The nanobody covered a patch of glycine-rich loops and neighbouring helices, where an exposed leucine lay among several aspartates, with an arginine and two methionines to one side. This surface belonged to the NAD(+)-dependent, decarboxylating 6-phosphogluconate dehydrogenase (gndA) of Haloferax volcanii.

Target sequence: MQLGVIGLGRMGRIVVDRVLDAGHEVVAFDLSAEAVAAAADAGAEPADSVADLVDRLGDDKRIWLMVPAGDAVDATLDDLDPHLDGDDVVVDGGNSHFEESVRRAEACSAAYLDCGTSGGPAGAELGFSLMVGGPQWAYDELTPVFDAVATGPDGHGHMGDSGSGHYVKMVHNGVEYALMQAYGEGFELLAEGRYDLDLESVAKTWNNGAVIRSWLLELCEEAFREEGSDLGDVDDHVAGGSTGTWTVQEALEQEVPVPLIYQSLAERFGSRADDRFSRRLANRLRYGFGRHEVARKDD

Starting nanobody: QVQLVETGGGLVQPGGSLRLSCTASGFTFSKYAMNWVRQAPGKGLEWLSLISWRGGSTYYADSVKGRFTISRDNAKNTLYLQMNSLQPDDTAVYFCARLTLKYNPYTWYQTYTFDVWGQGTQVTVSS

A model of the two together, with the target as the first chain:
């Protein structure tokens, strides 16, 4: 089948490469001429604009978006919409908030699939996990493309109505935050505990038969192998958090308690601060009640 | 050296027009999408418009849509902004900026960012 791909960053290039490897045709566009040229070297047909990409596609257009979340998605859809009708399909493979995906599905002249994409750069070799929301018929039409992009035949699924793909992906990331925190705490206890342990060996052993086995645990083993059990030069500042924040906001709105996800997000925020006002006040209050000496900063 | 130089600013009456130019040197201009950005006195940066590397796609902020037109001449390494129906709140320093992809190693997605900026040209809309 012929697929238009708009957005040729690292993740978009993986989509292009895997679809081409499966024997499909790709028309590719990006605002970066270098990205378009690289996709063309891989076998894609280059386009000079969104309009040019649409002109090179046949009837019943199938277009995969891999552009940054936010205004870039809306700008791309504004360019596409004059050329689209109800027989066309647009897949948003980016990282948008699910409410924006619902809005876009309602406004789009084509059928709109919101596709939560998990696997990061490893998707080049392994394929992605794809969580797809929107019309069942459009999902079914794109099955050959999803088969090519996904890790295997069970690596993609229709989650439900419009927005459900990005919603399920958002919740997945909330769970990921909690799991990363739990592994982090467990290995910290082992590292600072009473035994002198080889944490690579612990992670390997756990991942070969224990109930907590996971891809995240494989990455723990790899990290200890590459950095050592003390994690060497690895910084304790944890960036990100937008999808974790969205998960917590949705849980509050639905009145569903997610205390582990809440706590994991709070730990990320705390990792970014060296000097916590709350702790300084707590320390000062000890002087106020008990006349304890107050530790002072170096200056 | 990689350089962008804006010209064409000045004083104009409300309802008037100006055409800004931005001349690029030190890089292959035709490989890059280009932008106009402005900064009003005491305000932050406001993105205005973007044009794809061959000029086939153009995008506009709502504040200027229908009044401003971005264009480029790749043979002359020059970016343009035609500004019509100017109003006092269009008073600002106008910059051209080169778009590039920036990889985010924490999320594995890429974003667009501006890696080369001009010095800016002052536009003043006043009666």
């Amino acid at each position: 089948m012929q697929l238009g791909v708009i957005g040729l960053g690292r993740m978009g290039r993986i989509v292009v490469d895997r679809v081409l490897d499966a024997g499909h045709e790709v028309v590719a566009f990006d605002l970066s001429a270098e990205a378009v040229a690289a996709a063309a070297d891989a076998g894609a047909e280059p386009a000079d604009s969104v309009a040019d990409l649409v002109d090179r596609l046949g009837d019943d257009k199938r277009i995969w978006l891999m552009v940054p979340a936010g205004d870039a998605v809306d700008a791309t859809l504004d360019d596409l919409d004059p050329h689209l009708d109800g027989d066309d399909v647009v897949v948003d493979g980016g990282n948008s908030h699910f409410e924006e995906s619902v809005r876009r599905a309602e406004a789009c002249s084509a059928a709109y699939l919101d596709c939560g994409t998990s696997g990061g750069p490893a998707g080049a070799e392994l394929g992605f996990s794809l969580m797809v929301g929107g019309p069942q018929w459009a999902y079914d039409e794109l099955t050959p493309v999803f088969d090519a992009v996904a890790t295997g035949p069970d690596g993609h699924g229709h989650m439900g109505d419009s927005g459900s793909g990005h919603y399920v992906k958002m919740v997945h990331n909330g769970v990921e935050y909690a799991l990363m925190q739990a592994y982090g705490e467990g290995f910290e206890l082992l590292a600072e505990g009473r035994y002198d342990l080889d944490l690579e060996s612990v992670a390997k052993t756990w991942n070969n038969g224990a109930v907590i086995r996971s891809w995240l645990l494989e990455l723990c083993e790899e990290a200890f192998r590459e950095e050592g059990s003390d994690l060497g030069d690895v910084d304790d500042h944890v960036a990100g958090g937008s999808t974790g924040t969205w998960t917590v906001q949705e849980a509050l709105e639905q009145e569903v308690p997610v205390p582990l996800i809440y706590q994991s997000l709070a730990e990320r925020f705390g990792s970014r601060a060296d000097d916590r006002f709350s702790r300084r006040l707590a320390n000062r209050l000890r002087y106020g009640f008990g006349r304890h000496e107050v530790a002072r900063k170096d200056d | 050296q990689v350089q962008l130089v804006e010209t064409g600013g000045g004083l104009v009456q409300p309802g008037g027009s100006l055409r800004l130019s931005c001349t690029a040197s030190g890089f292959t201009f035709s490989k890059y999408a280009m932008n106009w950005v402005r900064q009003a006195p005491g305000k932050g940066l406001e993105w205005l418009s973007l044009i794809s590397w061959r000029g086939g796609s153009t995008y506009y902020a709502d504040s200027v849509k229908g009044r401003f037109t971005i264009s480029r001449d790749n043979a002359k390494n020059t970016l343009y902004l035609q500004m019509n129906s100017l109003q006092p709140d269009d008073t600002a320093v106008y910059f051209c900026a080169r778009l590039t992809l920036k990889y985010n190693p924490y999320t594995w997605y890429q974003t667009y960012t501006f890696d080369v900026w001009g010095q800016g040209t002052q536009v003043t809309v006043s009666s």

All structures and outcomes here were predicted by computation, and real binding may differ. Residues are numbered sequentially along each chain.

At the start, binder A33, L50, W53, L99 and Y112 surrounded target L31, while CDR3 also reached target R10 and M11. Each mutant was made from the reference, the best design so far, and compared with it.

W53->Y altered a CDR2 tryptophan that hydrogen-bonded to the target's D30 backbone and lay against its L31, S32, A33, V36 and D48. The mutant ranked about level with the reference and was set aside. Tyrosine kept only target L31, S32 and A33, suggesting that a ring over this stretch was enough.

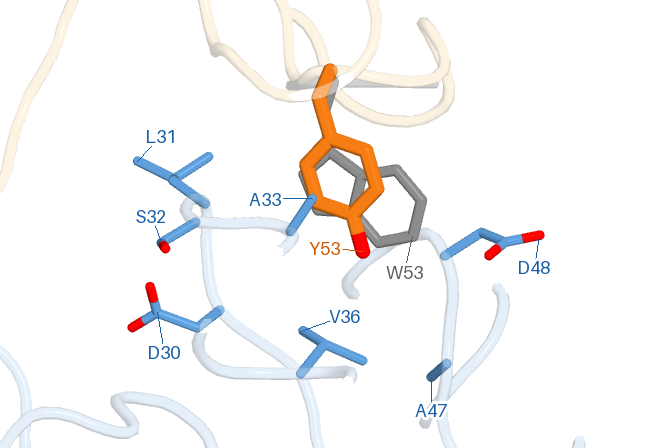
W53->Y beside target D30 to A33 and D48, with the old side chain gray, the new one orange and target residues blue. Only one of the repeated predictions is pictured each time, with dashes for its possible hydrogen bonds; the text goes by what most predictions agree on, which may be fewer bonds.

R54->S removed a CDR2 arginine that formed a salt bridge with target D48. This mutant scored above the reference and replaced it. Serine still touched target D48 and hydrogen-bonded to its backbone, so a short polar group could apparently stand in for the charge pair.

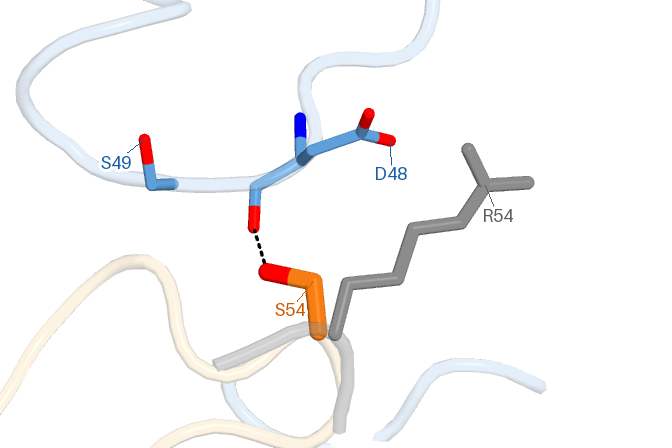
R54->S beside target D48 and S49.

G56->H added a side chain where CDR2 had only grazed target S49. The result ranked worse. Histidine met target S49 and hydrogen-bonded to target D48, but binder S57 lost its bond to the target's V50 backbone. The added bulk may have unsettled the loop.

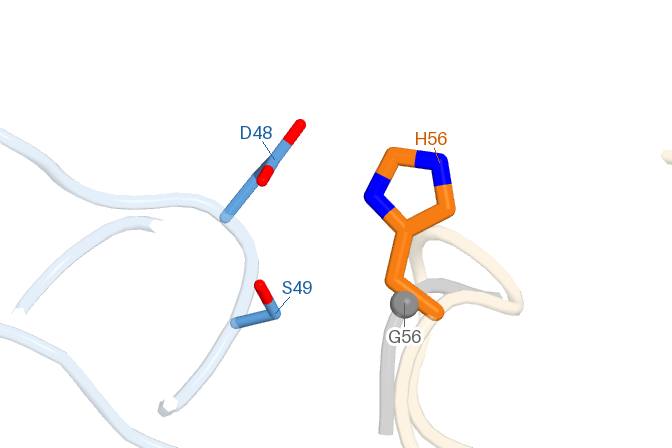
G56->H beside target D48 and S49.

Y109->W enlarged a CDR3 ring resting on target M11, G94 and N95. It scored about the same, so tyrosine stayed. Tryptophan also reached target M66 and T117, while binder W53 lost target S32 and V36; perhaps gains and losses cancelled.

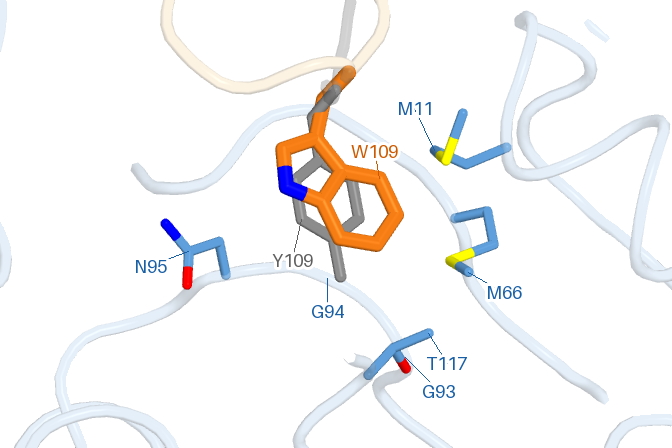
Y109->W among target M11, M66, G94, N95 and T117.

S57->F + L101->W changed a CDR2 serine that hydrogen-bonded to the target's D79 and V50 backbone, and a CDR3 leucine that scarcely reached target D30. The ranking hardly moved, and neither edit was kept. Phenylalanine contacted target L31, V50, A75 and D79, and tryptophan spread over target L8, G9, D30, S32 and A35. Hydrogen bonds lost from binder S57, and between binder Y59 and target D79, may have offset the extra packing.

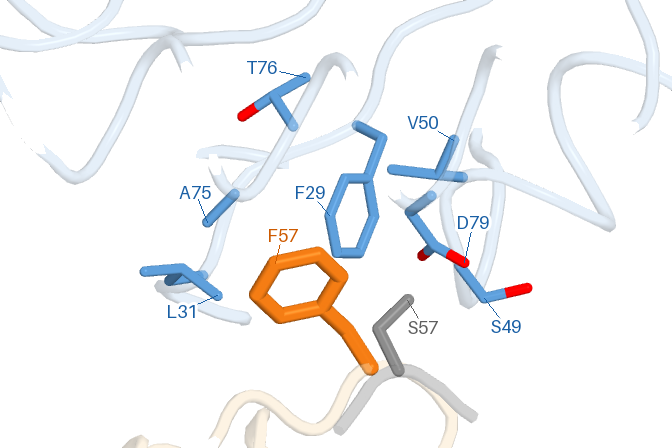
S57->F among target L31, V50, A75 and D79.

L101->F + W108->G changed the same leucine and a CDR3 tryptophan lying on target G120 and P121. The mutant was expected to be a stronger binder and became the reference. Phenylalanine settled against target L31 and S32, while glycine made only glancing contact. Better cover of the exposed leucine or relief from a bulky ring could have helped; the pairing left this unresolved.

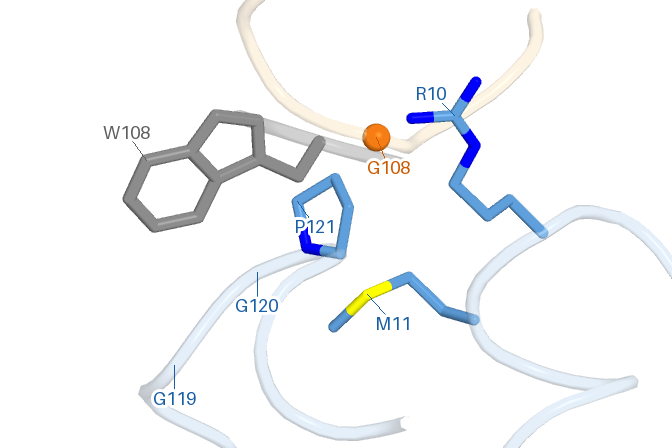
W108->G near target R10, M11, G120 and P121.

G56->F + Q110->K replaced the glycine near target S49 and a CDR3 glutamine that now only brushed target G9, D30 and P68. It scored far below the reference. The nanobody could not be placed reliably, so contacts offered no explanation, although bulk at binder position 56 had already fared poorly.

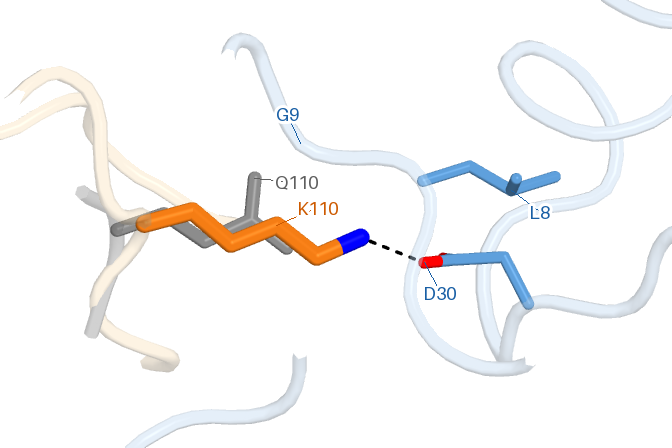
Q110->K with target L8, G9 and D30.

Y103->D + G108->V altered a CDR3 tyrosine that leaned on and hydrogen-bonded to target R10, and the glycine skimming target R10, M11 and P121. This pair ranked far worse. Valine contacted target M11, G120 and P121, but aspartate hardly reached target R10 despite its opposite charge. Aspartate may have been too short, or branched valine may have strained the loop.

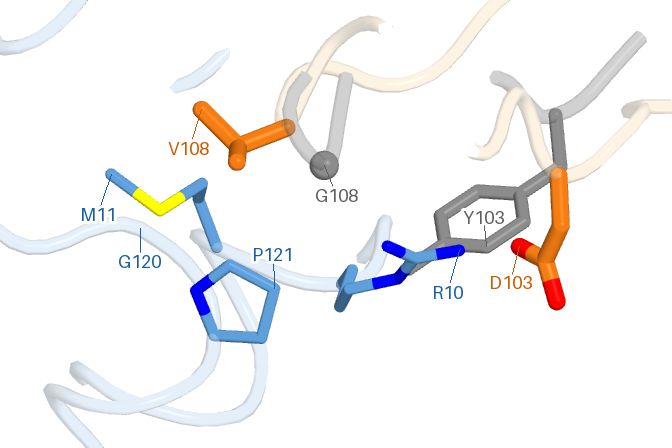
Y103->D + G108->V near target R10, M11, G120 and P121.

S52->K + Q110->K exchanged a CDR2 serine lightly touching target F29, L31 and D48, along with the glutamine near target D30. The mutant was expected to be a far weaker binder. No dependable binding position emerged. Lysine 110 was a suspect, having appeared in both such cases, but it was never tested alone.

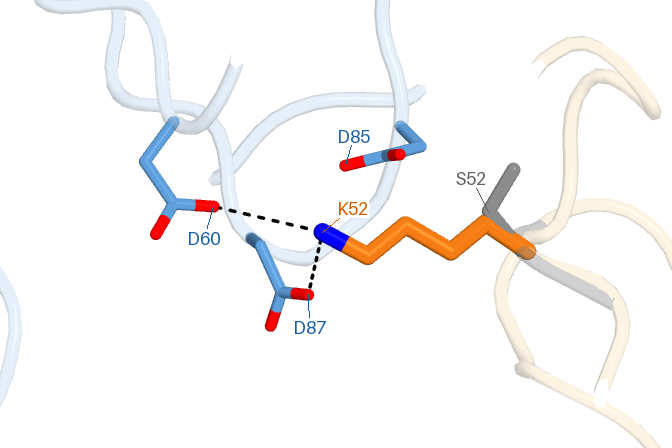
S52->K with target D60, D85 and D87, the old binder laid onto the new pose.

A33->N + G108->W changed the binder's CDR1 alanine at the edge of target L31, and the glycine near target P121. It ranked far worse than the reference, and the modelled placement was too uncertain to interpret. Since earlier designs had accommodated tryptophan 108, a larger, polar residue beside the target's leucine seemed the likelier cause, though this was not isolated.

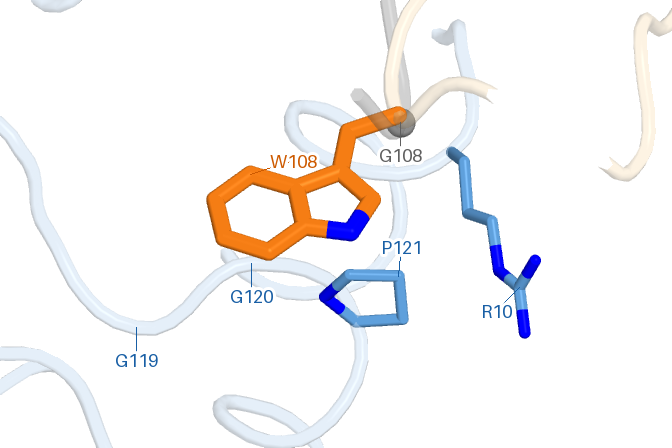
G108->W with target R10, G119, G120 and P121.

Y103->E + Q110->R replaced the tyrosine bonded to target R10 and the glutamine close to target G9 and D30. The mutant scored far above the reference and took its place. Glutamate formed a salt bridge with target R10, while arginine lay on target G9 and formed another with target D30. Charge matching probably helped, though neither edit could be credited alone. Given the aspartate and lysine mutants, geometry may also have mattered: glutamate reaches farther than aspartate, and arginine offers a broader hydrogen-bonding group than lysine.

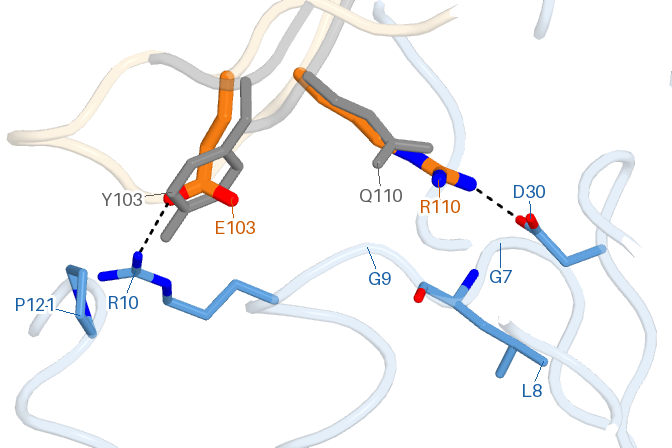
Y103->E + Q110->R near target G9, R10 and D30.

S54->R restored arginine in place of the serine bonded to the target's D48 backbone. The two designs ranked about equally, and serine remained. The salt bridge to target D48 returned, so serine's earlier advantage seemed to depend on the rest of the binder, in a way the contacts did not explain.

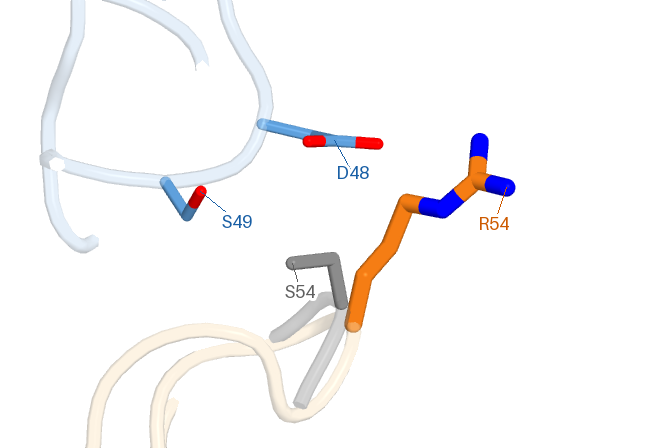
S54->R beside target D48 and S49.

S30->M lengthened a CDR1 residue in marginal contact with target A33. It scored on a par with the reference and was not retained. Methionine stayed just as peripheral, and a new salt bridge between binder K31 and target E34 brought no evident benefit.

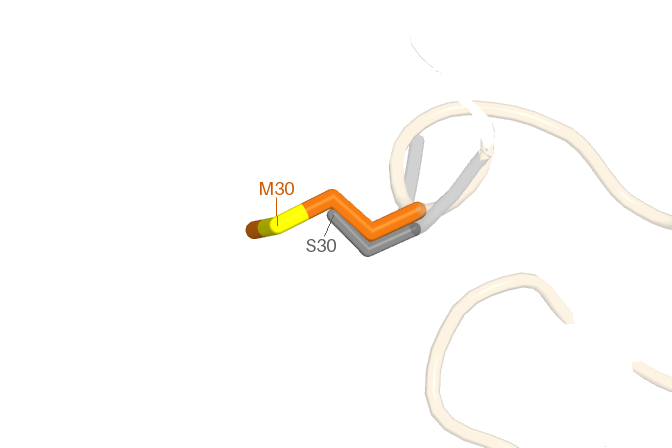
S30->M, with no target residue close enough to be drawn.

W53->M removed the ring that covered target F29, L31, S32, A33 and D48 and bonded to the target's D30 backbone. This mutant was expected to be a weaker binder. Methionine kept only target L31 and A33, and binder K31 lost its backbone bond to target A33. As tyrosine had been tolerated here, a flat aromatic face probably mattered more than tryptophan's hydrogen bond.

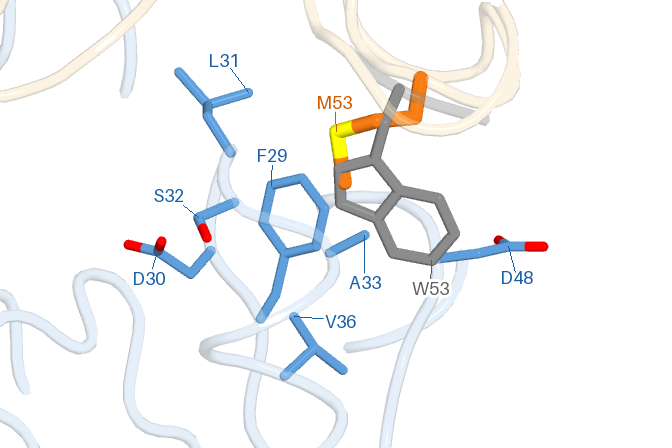
W53->M beside target F29 to A33 and D48.

The best design overall carried R54->S + L101->F + Y103->E + W108->G + Q110->R. It ranked far better than the start, and its interface was predicted with confidence.

Final nanobody: QVQLVETGGGLVQPGGSLRLSCTASGFTFSKYAMNWVRQAPGKGLEWLSLISWSGGSTYYADSVKGRFTISRDNAKNTLYLQMNSLQPDDTAVYFCARLTFKENPYTGYRTYTFDVWGQGTQVTVSS

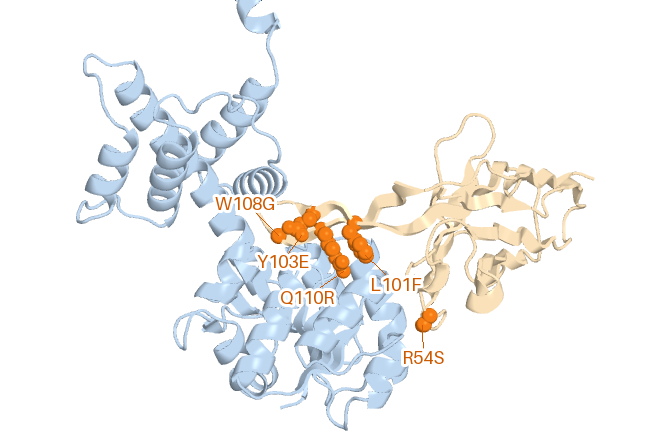
The final complex, with the target pale blue, the binder pale orange and side chains that differ from the start as orange spheres.

For this target, the predictions favored a binder that enclosed target L31 with nonpolar and aromatic side chains: binder A33, L50, L99, Y112 and a ring at 53, with F101 alongside. They favored long, complementary charges, with binder E103 facing target R10 and binder R110 facing target D30, and accepted either tyrosine or tryptophan at 109 over target M11. Binder S54, S57 and Y59 supplied hydrogen bonds around target D48 and D79, and glycine sufficed at binder position 108.

The predictions disfavored methionine at binder position 53 and histidine at 56. On the less certain evidence of paired edits, they also argued against asparagine at 33, lysine at 52 or 110, phenylalanine at 56, aspartate at 103 and larger residues at 108. Simply adding contacts with bigger side chains did not reliably improve the ranking.